Editing an antibody Fv against antitoxin HicB

The target is antitoxin HicB from Enterobacteriaceae: MFFSVGVETPKDDQTAYGITVPAFDCFGFGCVSAADSQAEIPAMAREAILAIVEDMVLSGAYSVDDIHDEGCLTYSDHSNYKHCDSWFLVDVDLTLDMP

Starting Fv (each chain numbered sequentially; H: marks heavy-chain residues, L: light-chain residues, and target residues have no prefix): VH: EVQLVESGGGLVQPGGSLRLSCAASGFGFRRRAMNWVRQAPGKGLEWVGEILSKKRSYTTHYAESVKGRFTISRDDSKNSLYLQMNSLKTEDTAVYYCARGEPSGGYYLTSNDDNGPWGQGTTVTVSS VL: DIVMTQTPLSLSVTPGQPASISCKSSQSLPELAGRTYLNWVLQKPGQSPQRLIYEVSKRSSGVPDRFSGSGSGTDFTLKISRVEAEDVGVYYCMQVASLLTFGQGTKLEIK

In silico complex, binder last:
Amino acid sequence: MFFSVGVETPKDDQTAYGITVPAFDCFGFGCVSAADSQAEIPAMAREAILAIVEDMVLSGAYSVDDIHDEGCLTYSDHSNYKHCDSWFLVDVDLTLDMP
Amino acid sequence: EVQLVESGGGLVQPGGSLRLSCAASGFGFRRRAMNWVRQAPGKGLEWVGEILSKKRSYTTHYAESVKGRFTISRDDSKNSLYLQMNSLKTEDTAVYYCARGEPSGGYYLTSNDDNGPWGQGTTVTVSS
Amino acid sequence: DIVMTQTPLSLSVTPGQPASISCKSSQSLPELAGRTYLNWVLQKPGQSPQRLIYEVSKRSSGVPDRFSGSGSGTDFTLKISRVEAEDVGVYYCMQVASLLTFGQGTKLEIK
């Protein structure tokens, strides 16, 4: 499943890259992460997504089928994600690393 | 539903040892840092220590007041967190809680998940 | 290490009146993805702590809208617009962006 990922570029060397995955906000689960380098961003986004999906499913309130992504263009126009300066898609296998 | 159930508390003499357990369910325990928090009678909440996920090599950190005496461990196959307490002092008398921490990678997620509960705790009494 | 300082440490309020609790951190709390990881918890008499507010201002499920949180940087506030008898207990601010740290607690009582 593809997920839109918003990135906040650090403004100084004491700040990490900010990572936001909006698809979970409608459920009340925030999916955020950080990375020390640009090369780490996709891996950190995937780990955050898998962690949140596992928590959602194990809560007993949601299934994987309830999750949907609205696309980068939709999220990039939303005021809640204005802190993100770039966007990309990440493909995550939601069945591979689940209990 | 997220549940955390502490056990193993009891009465112990100063200098004694005790092992606490925390059983977790309803979330991805293996992916989360886990914490011990305590509350002495009539006092506030005090962080005791943490253990990170396997991805973070199960790294541990401790409050200065317990360093060298307490050891945190976990068994991801049993969704269980442990606190080994040695050389106990009367100051260690408290209700002990386990608390869920951040997901793997060591970065903090929000507590948007309203299932970040506290259990009922387990009481440790250190007295002669 | 971050130190969280609450004021007042004790508060006695007539039912229906507002209450306000301040929490100050020794250094600016880090922001991640536009979010500040500052929570408020309530421990009612004889109970375990329960979360009221997360991310400075967001109410946990089932928390009445008379509770509100605000703040940024080092200064954070919990407000109760109209205190009710069920609100008695000890309120803690806590930061969860680093090692868990708690304020000293503010005991709320009805007079």
């Amino acid at each position: 499943m593809f997920f839109s990922v918003g990135v906040e570029t650090p403004k100084d060397d004491q700040t990490a890259y900010g990572i936001t995955v909006p698809a979970f906000d409608c459920f009340g689960f925030g999916c955020v992460s950080a990375a020390d380098s640009q090369a780490e961003i996709p891996a950190m986004a995937r780990e955050a997504i898998l962690a949140i999906v596992e928590d959602m499913v194990l809560s007993g309130a949601y299934s994987v089928d309830d999750i949907h992504d609205e696309g980068c263009l939709t999220y990039s126009d939303h005021s809640n994600y204005k802190h993100c300066d770039s966007w990309f898609l990440v493909d995550v296998d939601l069945t591979l690393d689940m209990p | 539903e997220v549940q955390l159930v502490e056990s193993g508390g009891g009465l112990v003499q100063p200098g004694g040892s005790l092992r606490l357990s925390c059983a977790a369910s309803g979330f991805g325990f293996r992916r989360r840092a886990m914490n011990w928090v305590r509350q002495a009678p009539g006092k506030g909440l005090e962080w005791v220590g943490e253990i990170l996920s396997k991805k973070r090599s199960y790294t541990t950190h401790y409050a200065e007041s317990v360093k060298g005496r307490f050891t945190i461990s976990r068994d991801d196959s049993k969704n269980s967190l442990y606190l080994q307490m040695n050389s106990l002092k009367t100051e260690d008398t408290a209700v002990y809680y386990c608390a869920r921490g951040e997901p793997s990678g060591g970065y903090y997620l929000t507590s948007n998940d309203d299932n970040g509960p506290w259990g009922q705790g387990t009481t440790v009494t250190v007295s002669s | 290490d971050i130190v969280m300082t609450q004021t007042p440490l004790s508060l006695s309020v007539t039912p229906g009146q507002p209450a306000s609790i301040s929490c100050k951190s020794s250094q600016s709390l880090p922001e991640l993805a536009g979010r500040t990881y500052l929570n408020w918890v309530l421990q009612k008499p004889g109970q375990s702590p329960q979360r009221l507010i997360y991310e400075v201002s967001k109410r946990s499920s089932g928390v009445p809208d008379r509770f509100s949180g605000s703040g940024s940087g080092t200064d954070f506030t919990l407000k109760i617009s109209r205190v009710e008898a069920e609100d008695v207990g000890v309120y803690y601010c806590m930061q969860v962006a680093s090692l868990l740290t708690f304020g000293q607690g503010t005991k709320l009582e009805i007079k």

Every structure and every verdict on binding here comes from computation, and none from experiment.

Mutant 1. Q: The L:p.Tyr37Gly mutant and the starting design, our first baseline, are predicted to bind HicB about equally. True or false? A: True, and the baseline stays. L:Tyr37 in CDR-L1 only grazes Val32, and glycine makes no lasting contact. The salt bridge from H:Lys55 to Glu47 also disappears, so neither it nor the tyrosine ring seems essential.

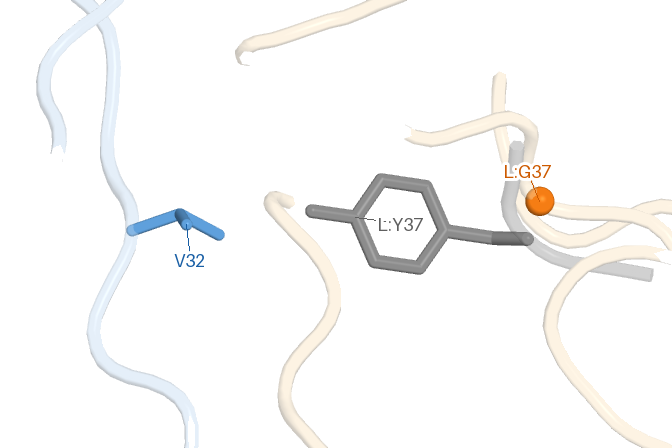
L:p.Tyr37Gly beside Val32, with the old side chain in gray, the new in orange and target residues in blue. Only one of the repeated predictions is pictured each time, with dashes for its possible hydrogen bonds; the text counts only contacts that most of the models share.

Mutant 2. Q: Is predicted binding diminished in the H:p.Phe27Leu mutant? A: No, it is about the same, and the edit is not kept. Either side chain at this CDR-H1 position merely brushes Asp55 and Leu58. Nearby, H:Arg30 settles against Asp97 and H:Arg100 gains a salt bridge to Asp55, while H:Arg31 loses its hydrogen bond to the Asp97 backbone.

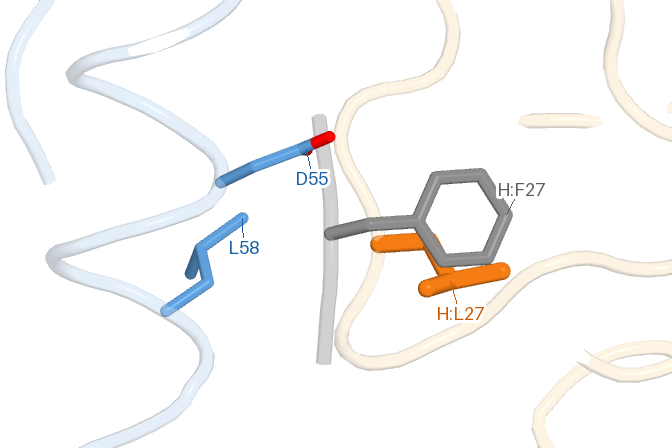
H:p.Phe27Leu with Asp55 and Leu58.

Mutant 3. Q: Does H:p.Phe27Val leave predicted binding unchanged? A: Yes, essentially, so the baseline stands. Valine makes the same glancing contacts as phenylalanine, suggesting that this position needs no aromatic ring. H:Arg30 and H:Arg31 lose their salt bridges to Glu54, and H:Arg31 its bond to the Asp97 backbone, but a new bridge from H:Arg100 to Asp55 may compensate.

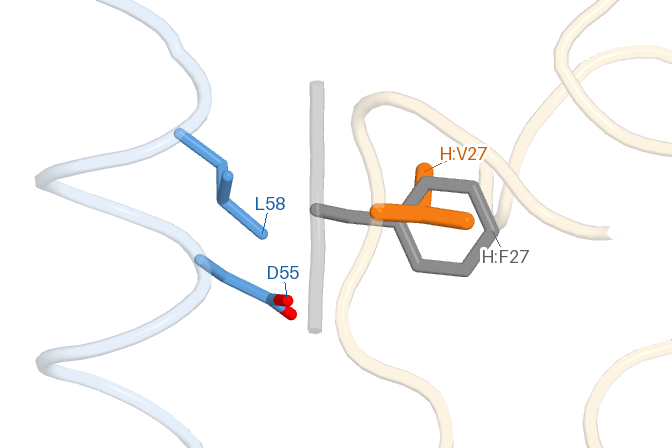
H:p.Phe27Val with Asp55 and Leu58.

Mutant 4. Q: What is your best estimate: does H:p.Ser104Pro strengthen, weaken or preserve binding? A: It preserves it, by this prediction, and is not carried forward. H:Ser104 in CDR-H3 hydrogen-bonds to Glu47, whereas proline has no donor and makes no stable contact. That bond appears dispensable.

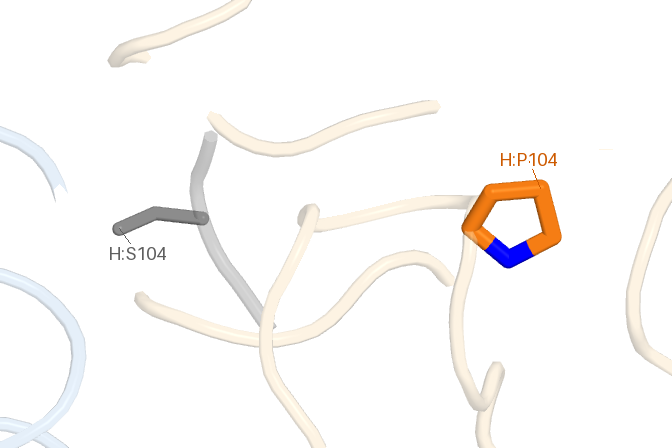
H:p.Ser104Pro, with the old binder laid onto the new pose and no target residue near enough to draw.

Mutant 5. Q: A mutant carrying H:p.Gly105Lys and H:p.Gly106Lys is predicted to bind about as well as the baseline. True or false? A: False; it is predicted to bind better and becomes the baseline. Of these CDR-H3 glycines, H:Gly105 only skims Met44 and H:Gly106 has no steady partner. H:Lys106 now forms a salt bridge with Asp36 and a backbone-to-backbone hydrogen bond with Ala34, while H:Lys105 makes no lasting contact. H:Tyr108 gains a backbone bond with Val32, and H:Tyr107 trades its Ala34 contact for packing and hydrogen bonding with Glu47. The loop seems to pair more fully with a target strand, though neither edit can be credited alone.

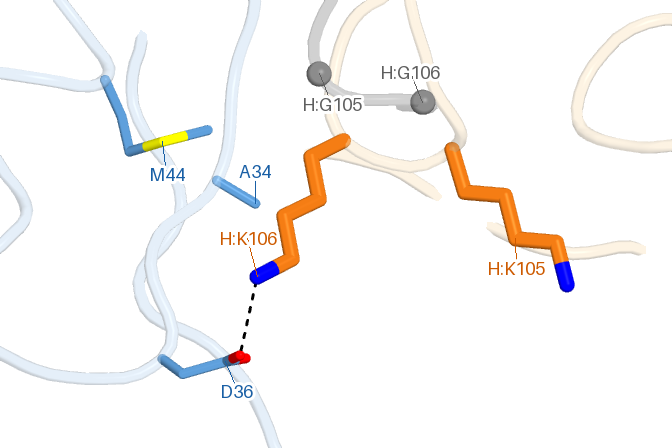
H:p.Gly105Lys and H:p.Gly106Lys with Ala34, Asp36 and Met44, the old binder laid onto the new pose.

Mutant 6. Q: Is predicted binding diminished with H:p.Arg31Thr and H:p.Ser111Arg together? A: Yes, and both are dropped. H:Arg31 in CDR-H1 lies against the helix residues Leu50 and Ala51, forms salt bridges with Glu54 and Asp97, and bonds to the Asp97 backbone. Threonine scarcely reaches Glu54. In CDR-H3, H:Arg111 keeps serine's contact with Phe29 and adds a bridge to Asp55. Contacts from H:Gly26 to Ser59 and H:Tyr107 to Met44 go, as does the H:Arg30 bridge to Asp97. Losing the long, charged H:Arg31 is a plausible cause, but this pair cannot establish it.

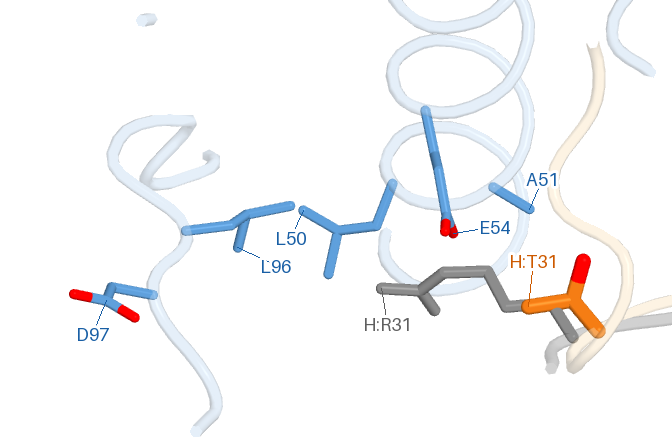
H:p.Arg31Thr with Leu50, Ala51, Glu54, Leu96 and Asp97.

Mutant 7. Q: Does H:p.Thr110Ile leave binding unchanged? A: No, predicted binding goes down, and threonine stays. H:Thr110 in CDR-H3 hydrogen-bonds to the backbone of the strand residue Gly30 through both its own backbone and its side chain. Isoleucine, lacking a hydroxyl, only brushes Gly30, Ala48 and Ile52. H:Leu109 also comes away from Cys31, and L:Leu32 from Val32, suggesting that threonine helps seat the loop along the strand.

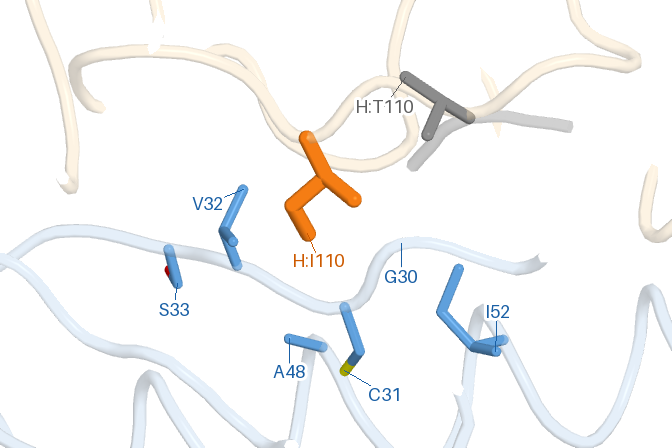
H:p.Thr110Ile with Gly30 through Ser33, Ala48 and Ile52, the old binder laid onto the new pose.

Mutant 8. Q: Would you estimate that H:p.Gly28Pro strengthens, weakens or preserves binding? A: It weakens it greatly, by this prediction, and is discarded. The backbone of H:Gly28 in CDR-H1 hydrogen-bonds to Asp55. Proline, which has no backbone NH, loses that bond and presses against Glu54, Asp55 and Leu58. The backbone bonds from H:Glu1 and H:Gly26 to Ser59 vanish too, along with H:Arg30's bond to the Asp97 backbone. Added packing apparently cannot replace this close backbone fit to the helix.

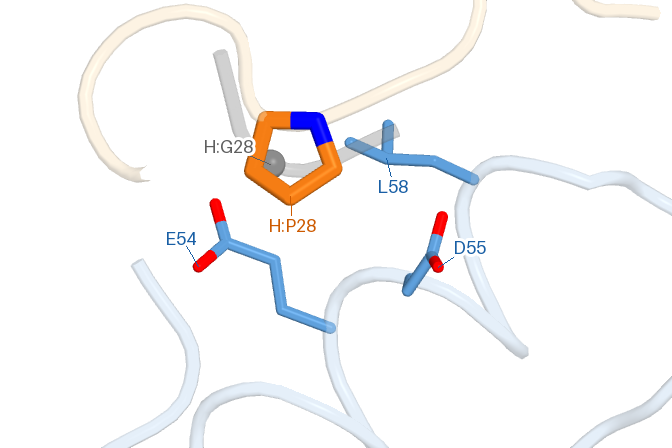
H:p.Gly28Pro with Glu54, Asp55 and Leu58.

Mutant 9. Q: The H:p.Asn112Lys mutant and the baseline are predicted to bind about equally. True or false? A: False; the mutant is predicted to bind better and is the new baseline. Both residues at this CDR-H3 position rest on the target's Gly28 and pair with its backbone, and elsewhere H:Leu109 loses contact with Ala51. The contacts do not explain the gain, although extra positive charge may suit this acidic target.

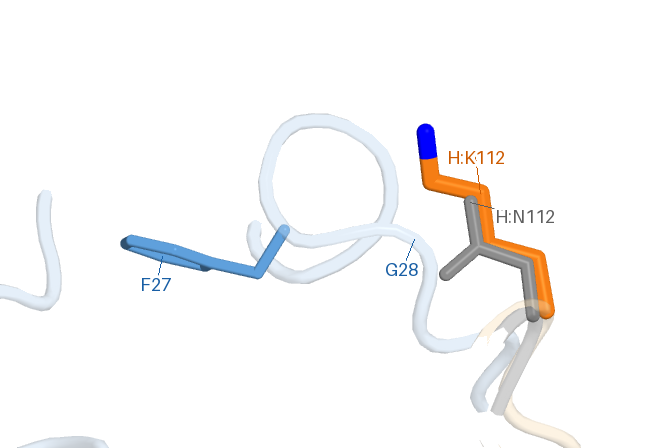
H:p.Asn112Lys with the target's Phe27 and Gly28.

Mutant 10. Q: Is predicted binding diminished by combining H:p.Gly26Ile with H:p.Tyr107Leu? A: Yes, sharply, so the baseline holds. In CDR-H1, isoleucine loses glycine's backbone bond to Ser59. Hydrogen bonds from H:Glu1 to Ser59, H:Gly28 to Asp55 and H:Arg30 to Asp97 also go, despite new packing by H:Phe27 and H:Arg30. In CDR-H3, tyrosine touches Ser33, Met44, Glu47 and Ala48 and hydrogen-bonds to Glu47, while leucine keeps only the packing against Glu47 and Ala48. Either edit, or both, could be responsible.

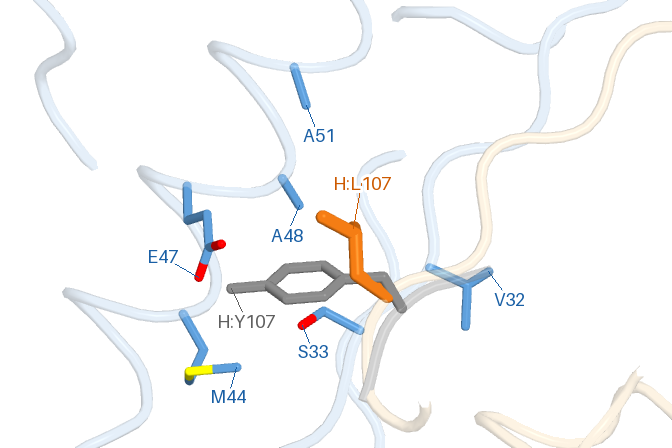
H:p.Tyr107Leu with Val32, Ser33, Met44, Glu47, Ala48 and Ala51.

Mutant 11. Q: Do H:p.Gly28His and H:p.Arg56Tyr together leave binding unchanged? A: No, predicted binding falls steeply, and neither is kept. In the baseline, the H:Gly28 backbone bonds to Asp55, and H:Arg56 in CDR-H2 forms a salt bridge with Glu47. The mutant cannot be placed reliably on the target, so its contacts are unknown. Crowding by histidine and the loss of arginine's charge are both only possibilities.

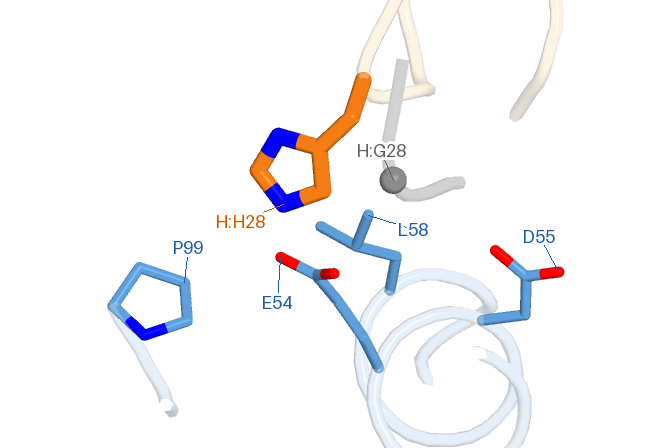
H:p.Gly28His with Glu54, Asp55, Leu58 and Pro99.

Mutant 12. Q: By your best estimate, does L:p.Ala33Glu strengthen, weaken or preserve binding? A: It weakens it, as modelled, and alanine stays. L:Ala33 in CDR-L1 bonds to His83 through its backbone. Glutamate makes more contact, lying against Gly18, Ile19 and Val32 and hydrogen-bonding to Thr20 and His83, but it brings a negative charge close to Glu8. Repulsion may outweigh these and other gains. The heavy chain also loses contacts, including those from H:Arg56 to Glu47 and H:Tyr107 to Met44.

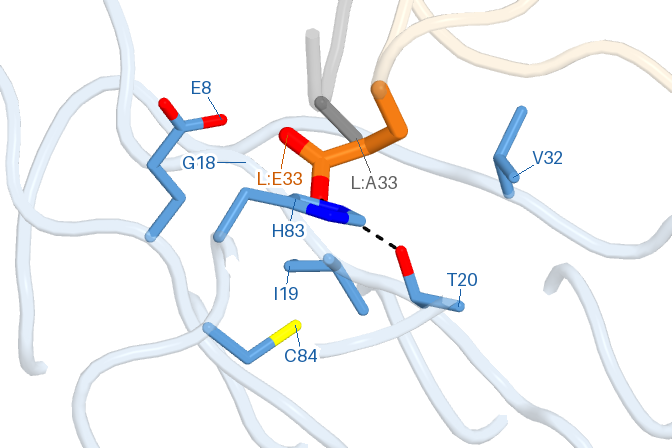
L:p.Ala33Glu with Glu8, Gly18, Ile19, Thr20, Val32, His83 and Cys84.

Mutant 13. Q: The H:p.Lys106Met mutant is predicted to bind about as well as the baseline. True or false? A: False; it is predicted to bind worse, and lysine remains. Methionine still touches Met44, and its backbone bonds to Ser33, but lysine's Asp36 salt bridge and Ala34 backbone bond are gone. H:Arg56 again lets go of Glu47, and H:Tyr107 of Met44. Since methionine is similarly long but neutral, the charge probably matters here.

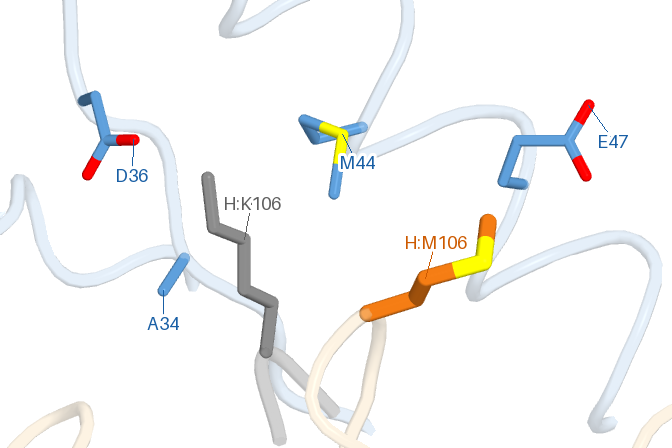
H:p.Lys106Met with Ala34, Asp36, Met44 and Glu47.

Mutant 14. Q: Is predicted binding diminished in the H:p.Arg31Ile mutant? A: Yes, greatly, and the edit is dropped. Isoleucine retains only the Ala51 contact, giving up Leu50, the bridges to Glu54 and Asp97, and the bond to the Asp97 backbone. H:Arg30 loses its own bond to that backbone. As mutant 6 suggests, a short neutral residue seems unable to replace arginine's combination of reach and charge.

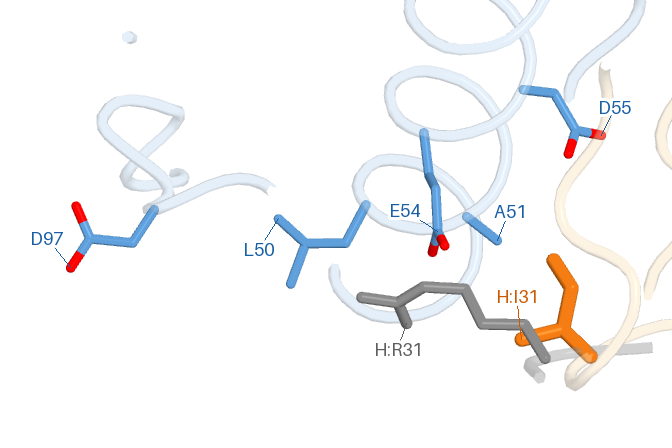
H:p.Arg31Ile with Leu50, Ala51, Glu54, Asp55 and Asp97.

Mutant 15. Q: Does H:p.Tyr107Trp leave binding unchanged? A: No, predicted binding drops a long way, and the baseline stands. Tryptophan keeps the packing against Ser33, Glu47 and Ala48 and reaches Ala51, but it loses Met44 and tyrosine's hydrogen bond to Glu47. The H:Arg56 bridge to Glu47 also breaks. The larger ring may fit poorly between the target's strand and helix.

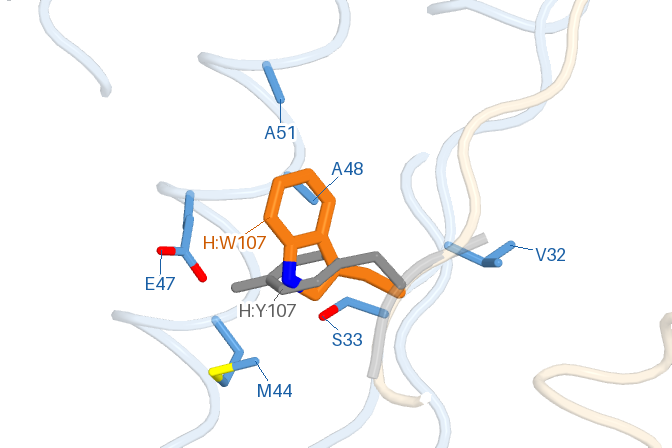
H:p.Tyr107Trp with Val32, Ser33, Met44, Glu47, Ala48 and Ala51.

Mutant 16. Q: Could you estimate whether H:p.Tyr107Ile strengthens, weakens or preserves binding? A: It strengthens it, by this prediction, and the mutant becomes the baseline. Isoleucine gives up the Glu47 hydrogen bond but, unlike leucine or tryptophan, keeps tyrosine's packing against Ser33, Met44, Glu47 and Ala48 in full. H:Leu109 regains Ala51, while the H:Lys55 bridge to Glu47 and the L:Ala33 bond to His83 are lost. Because that Ala51 contact also returns with tryptophan, isoleucine's compact fit is the likelier explanation.

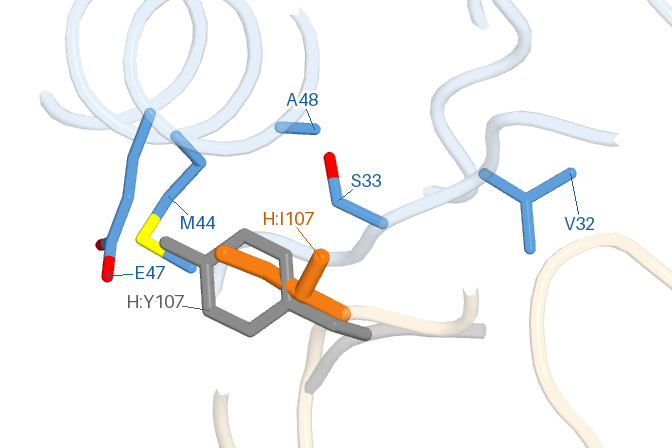
H:p.Tyr107Ile with Val32, Ser33, Met44, Glu47 and Ala48.

The best design overall is mutant 16, which carries H:p.Gly105Lys, H:p.Gly106Lys, H:p.Tyr107Ile and H:p.Asn112Lys. It is predicted to bind far better than the starting Fv, and its interface is modelled with confidence.

Final sequence: VH: EVQLVESGGGLVQPGGSLRLSCAASGFGFRRRAMNWVRQAPGKGLEWVGEILSKKRSYTTHYAESVKGRFTISRDDSKNSLYLQMNSLKTEDTAVYYCARGEPSKKIYLTSKDDNGPWGQGTTVTVSS VL: DIVMTQTPLSLSVTPGQPASISCKSSQSLPELAGRTYLNWVLQKPGQSPQRLIYEVSKRSSGVPDRFSGSGSGTDFTLKISRVEAEDVGVYYCMQVASLLTFGQGTKLEIK

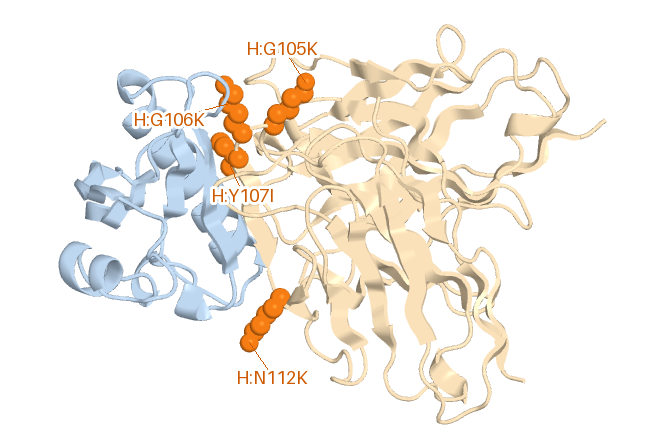
The whole final complex, with HicB in pale blue, the Fv in pale orange and side chains that differ from the start as orange spheres.

The predictions favor a CDR-H3 whose backbone pairs with the target at Gly28, Gly30, Val32 and Ala34. Along it, they prefer a positive H:Lys106 facing Asp36, a compact hydrophobic H:Ile107 between Ser33 and the helix bearing Met44, and a small, hydroxyl-bearing H:Thr110 beside Gly30. H:Leu109 adds hydrophobic packing, and H:Lys112 is preferred over asparagine for reasons the contacts leave open.

Against the acidic helix, the predictions favor keeping H:Gly28, whose backbone meets Asp55, and the long, positive H:Arg31, which reaches Glu54 and Asp97. H:Arg30, H:Arg32 and H:Arg56 supply further salt bridges, though none is tested alone. H:Phe27, H:Ser104 and L:Tyr37 tolerate the replacements tried.

The predictions argue against proline at H:28, neutral replacements at H:31 or H:106, tryptophan at H:107, isoleucine at H:110 and a negative charge at L:33 near Glu8. Isoleucine at H:26 and histidine at H:28 are also suspect, but appear only alongside other edits. Overall, matching charge and a close backbone fit seem to count for more with HicB than simply adding contact.